A phenylalanine on a β-strand marked the site studied here, a stretch of strands and adjoining loops on a YiiD C-terminal domain-containing protein from Neisseria sp. The binder was a 94-residue minibinder. All structures were modelled, so every effect on binding is a prediction rather than a measurement.

Target sequence: MTPQELQHFLHTHIPATAALQLEVTACNGGSVGMNMPHAPNRNHKNTVFGGSISLAATTCGWAAAHLLCPEAQGNIVIQESRFRYLQPALNGLQLTAETPSEEETAAFRTMLAETGKGKISLKVNVFSDGLPVAVMQGRYVALAAKD

Starting binder sequence: SNTVTYEIDLSGIEKPEFQVAFLQMKLVKAGFDMSKIRMKFDEDKKRLSVKLGAASLEDLYKLRDYLAARADGNRLVRLVLEAVEAEIAYQKSQ

Each design was compared with the parent sequence, the best obtained up to that point.

The first design carried F18W in the binder's first helix, where F18 had rested on target L86 and P132. Predicted binding stayed about level, and the edit was not kept. Tryptophan preserved both contacts and reached target V135, so the larger ring fitted without evident benefit.

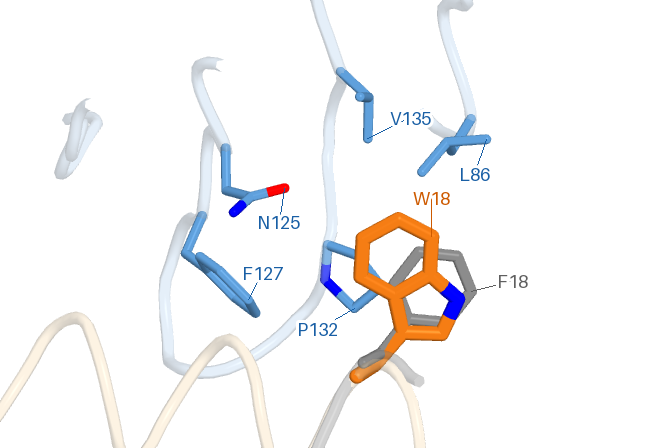
F18W, with the old side chain in gray, the new one in orange, and target residues including L86, P132 and V135 in blue. Here and below, any dashes link polar atoms that lie close in one sampled model; some don't hold up in repeat predictions, and the text doesn't count them.

A21I enlarged a helix alanine that lay against target N125 and F127. The models showed much looser binding, and A21 was retained. No reliable bound arrangement emerged, suggesting too little room for a branched side chain where the helix met the strand.

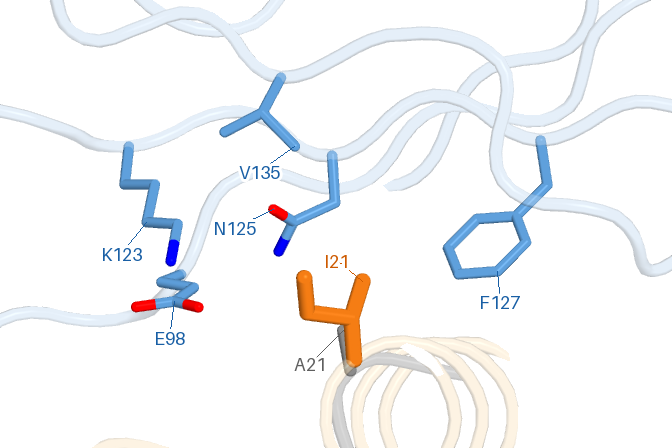
A21I beside target K123, N125 and F127.

F18I replaced the ring over target L86 and P132 with a branched aliphatic group. Binding was predicted to be plainly weaker than for the parent sequence, and the edit was dropped. Isoleucine held P132 but lost L86, probably for lack of reach, and a new contact between binder R38 and target E102 did not compensate.

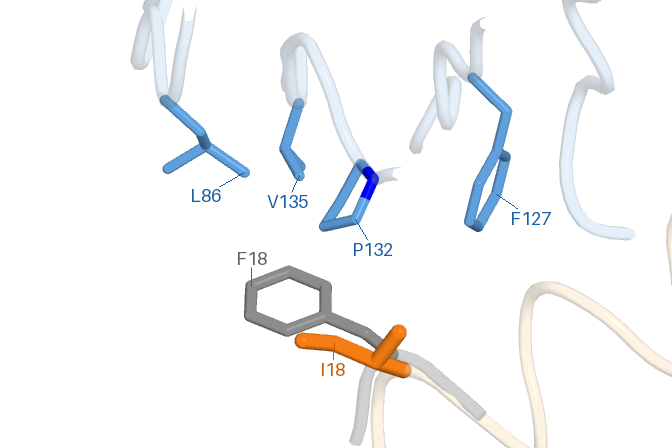
F18I near target L86, P132 and V135.

A21V made a smaller addition to the alanine facing target N125 and F127. It was a large setback for predicted binding and was discarded. The binder again could not be placed with confidence, implying that even valine was too bulky.

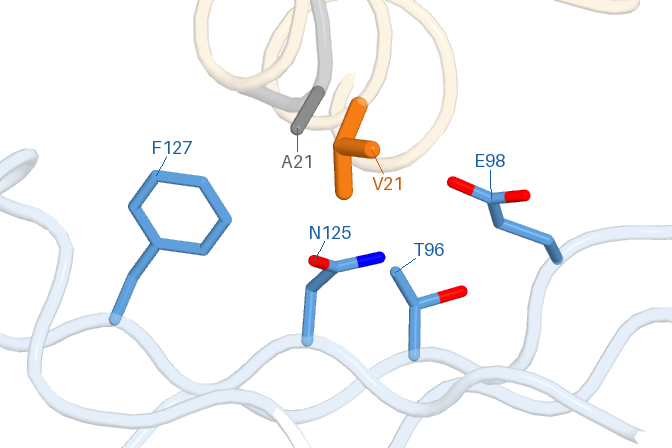
A21V beside target N125 and F127.

The next design combined F18L, at the contact with target L86 and P132, and M34L, in a loop where the methionine's backbone had hydrogen-bonded to target S31. It was computed to be a far weaker binder, and neither edit was kept. No dependable complex resulted. Loss of the ring may have contributed, but the two effects could not be separated.

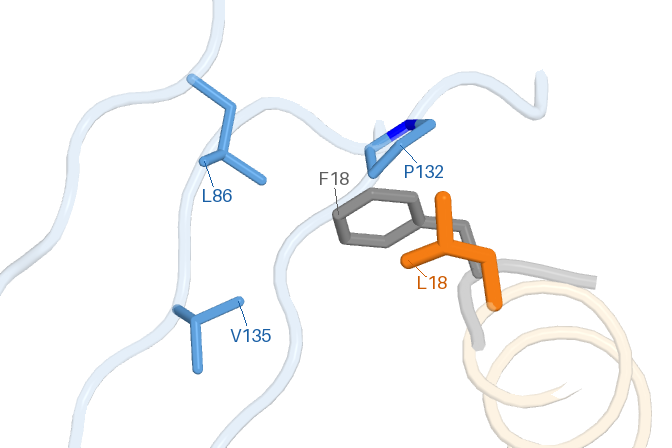
F18L near target L86, P132 and V135.

Q24L altered a helix glutamine that only grazed target E98. Binding was expected to weaken sharply, so Q24 stayed. The models did not settle on a binding mode. Leucine cannot hydrogen-bond with a nearby carboxylate, but so marginal a contact did not explain so large a loss.

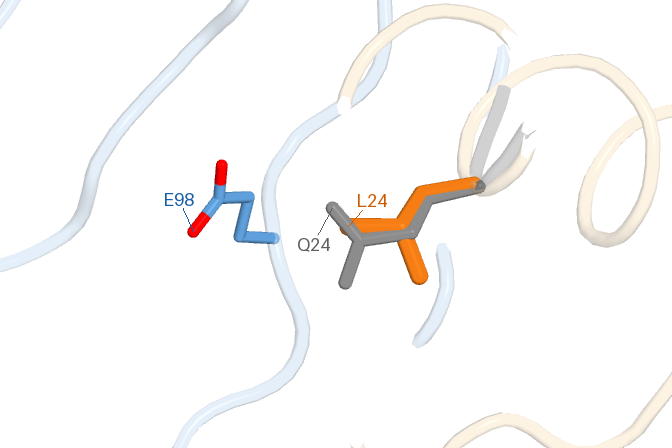
Q24L near target E98, with the variant laid onto the parent's pose.

F18P put proline in place of the ring that spanned target L86 and P132. Predicted binding went plainly down, and the edit was rejected. Proline touched P132 alone, although binder E17 gained a salt bridge with target K123. As with isoleucine, the failure to cover L86 was a likely cause.

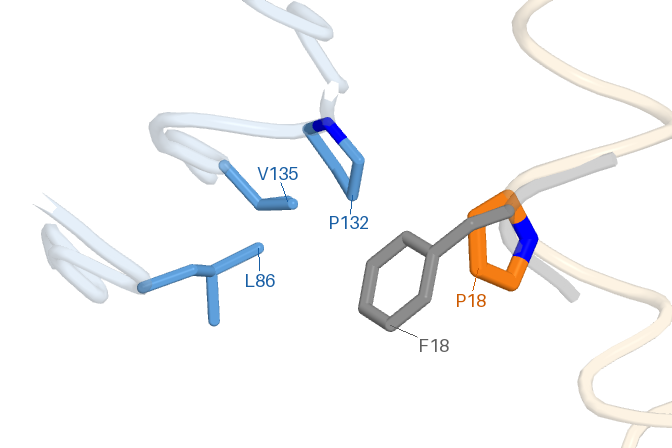
F18P near target L86, P132 and V135.

M25Y changed a helix methionine that lay across target Q94, T96 and F127. The models showed plainly tighter binding, and this design became the parent sequence. Tyrosine gave up F127 but sat against target Q94, L95 and T96 and hydrogen-bonded to target N35. Binder F22 also gained Q94, while binder V28 lost T96. A flat ring with a polar tip probably suited this partly polar surface better than a flexible thioether.

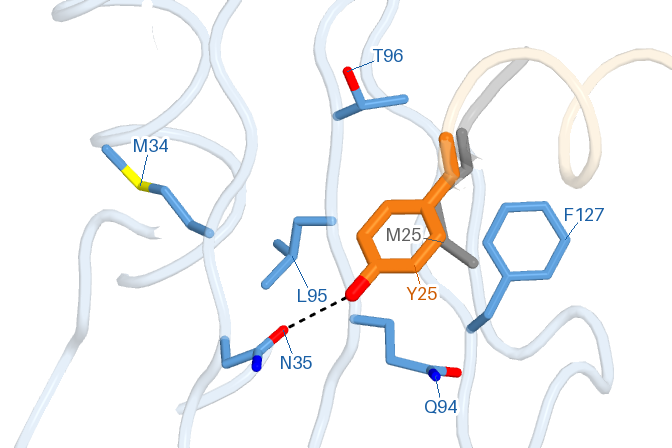
M25Y among target N35, Q94, L95, T96 and F127.

G31S added a side chain to a loop glycine whose backbone hydrogen-bonded to target N28. The prediction was essentially unchanged from the parent sequence, which kept G31. The bond survived, as might be expected of a main-chain interaction, while binder F22 lost its contact with target Q94.

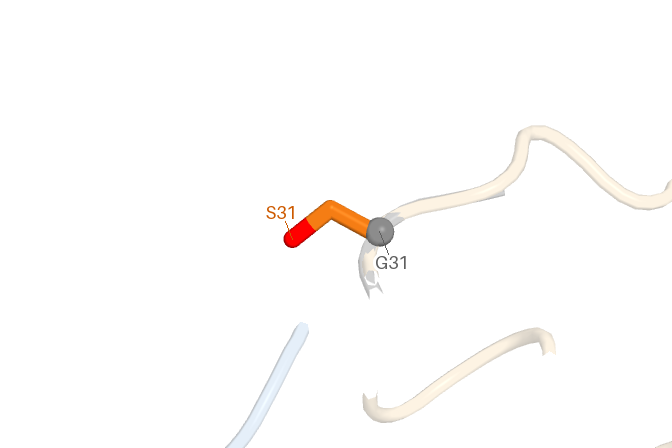
G31S, with no target residue close enough to be drawn.

A21F and F22Y were introduced together in the helix, where A21 had touched target N125 and F127, and F22 had touched target Q94, F127 and G130. The pair was a severe setback for modelled binding and was not carried forward. No credible pose was found. Crowding at position 21 would agree with the isoleucine and valine results, although this design did not isolate it.

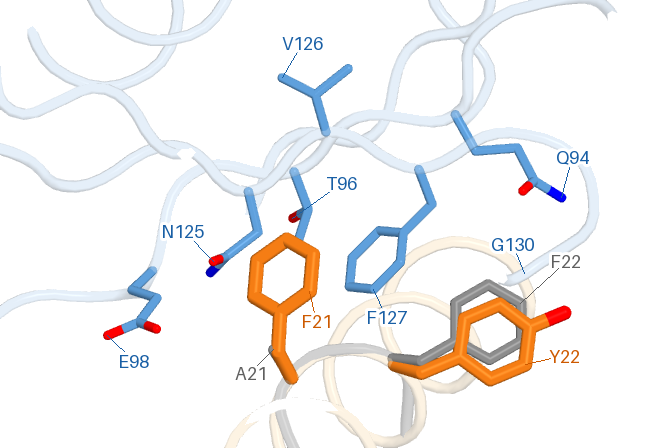
A21F and F22Y near target Q94, N125, F127 and G130, with the variant laid onto the parent's pose.

T3S changed a loop residue with no steady target contact, and the accompanying K29Q changed a helix lysine that brushed target A26. The design was predicted to be a plainly tighter binder, and both edits entered the parent sequence. Binder S3 still made no lasting contact, whereas Q29 hydrogen-bonded to target T25. The pairing of an amide with threonine was the likelier source of the gain, but neither edit was tested alone.

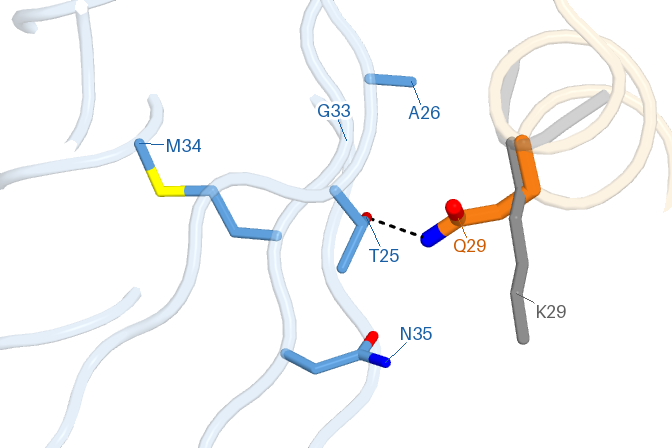
K29Q beside target T25 and A26.

F18T removed the ring on target L86 and P132, while Q24F placed one at the helix position that skimmed target E98. Binding was expected to weaken plainly, and both edits were dropped. Binder F24 lay against target T96 and E98, but T18 reached only P132. Binder A21 also lost target N125, and binder R38 lost its packing against target E102. The result resembled those of other short residues at position 18, though the share due to each edit was unknown.

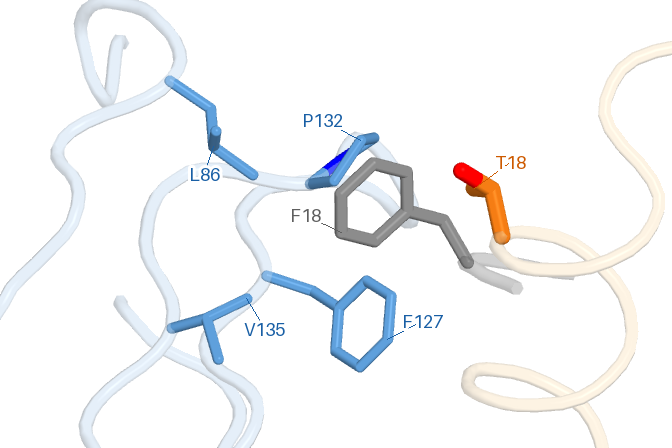
F18T near target L86, P132 and V135.

S35T added a methyl group to a loop serine that made only glancing contact with target S31 and T99. Predicted binding went plainly up, and the edit joined the parent sequence. Threonine nestled against target G30 and T99, and binder D33 met target G29. Backbone hydrogen bonding to target N28 passed from binder G31 to binder V28 and F32. The methyl group may have filled a small gap and seated the loop more closely.

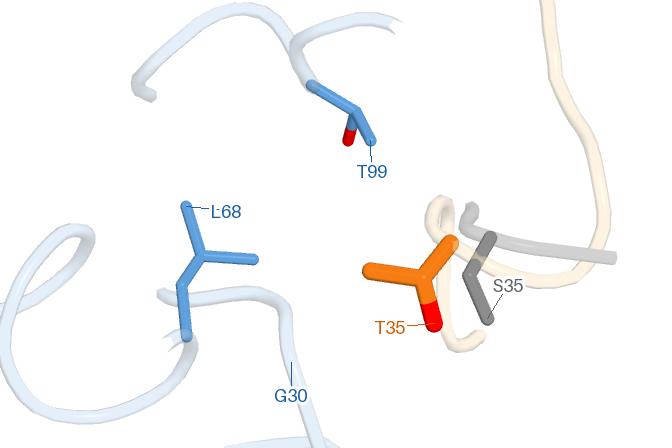
S35T near target G30, L68 and T99.

F22Y was then made alone, on the helix ring contacting target Q94, F127 and G130. The models showed roughly steady binding, and F22 was retained. Tyrosine kept these contacts and hydrogen-bonded to Q94, while binder M34 lost its packing on target S31. This tolerance pointed to A21F as the problem in the earlier pair, although the parent sequence had since changed.

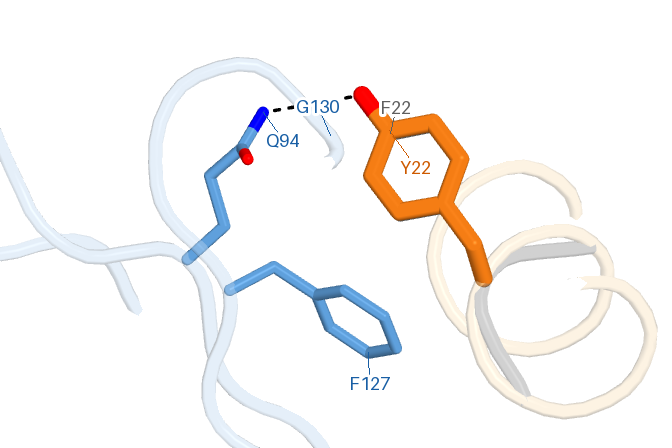
F22Y among target Q94, F127 and G130.

V28A shortened a helix valine that rested on target S31 and V32 and hydrogen-bonded through its backbone to target N28. Binding was predicted to be far weaker than for the parent sequence, and the edit was discarded. Alanine scarcely reached target A26 and S31. Hydrogen bonds from binder Q29, F32 and D33 to target T25, N28 and G30, respectively, were lost, although binder F18 gained target V135. The valine apparently braced the helix end and the following loop against the target.

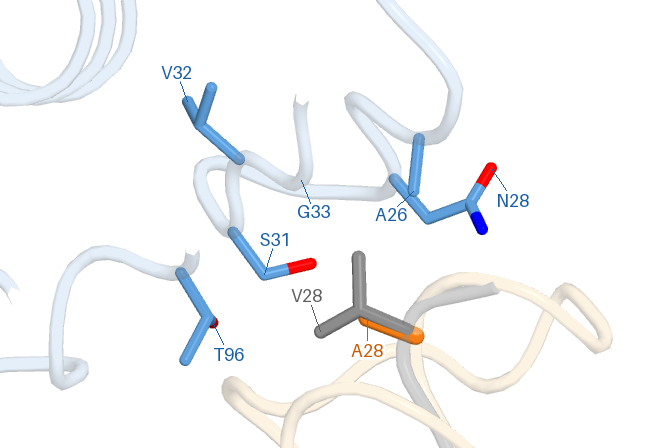
V28A near target A26, N28, S31 and V32.

The best design overall carried T3S, M25Y, K29Q and S35T. It was predicted to bind far better than the starting binder, with a confidently modelled interface.

Final binder sequence: SNSVTYEIDLSGIEKPEFQVAFLQYKLVQAGFDMTKIRMKFDEDKKRLSVKLGAASLEDLYKLRDYLAARADGNRLVRLVLEAVEAEIAYQKSQ

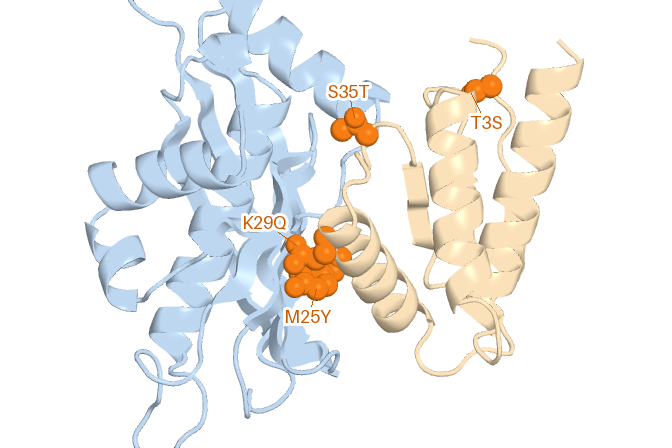
The final complex, with the target in pale blue, the binder in pale orange and the side chains that differ from the start as orange spheres.

The predictions favored a binder helix with large and small side chains matched to the target's strands. Position 18 called for an aromatic ring spanning target L86 and P132, position 21 for alanine against target N125 and F127, and position 22 for phenylalanine or tyrosine over F127. Tyrosine suited position 25, where it reached target N35, and valine anchored position 28 at target S31 and V32. Glutamine at position 29, bonding to target T25, was favored in combination with T3S. Beyond the helix, the preferred arrangement had backbone hydrogen bonds to target N28 and S31, threonine at position 35 against target G30 and T99, and binder R38 in a salt bridge with target E102. The models argued against nonaromatic residues at position 18, added bulk at 21, leucine at 24 and alanine at 28.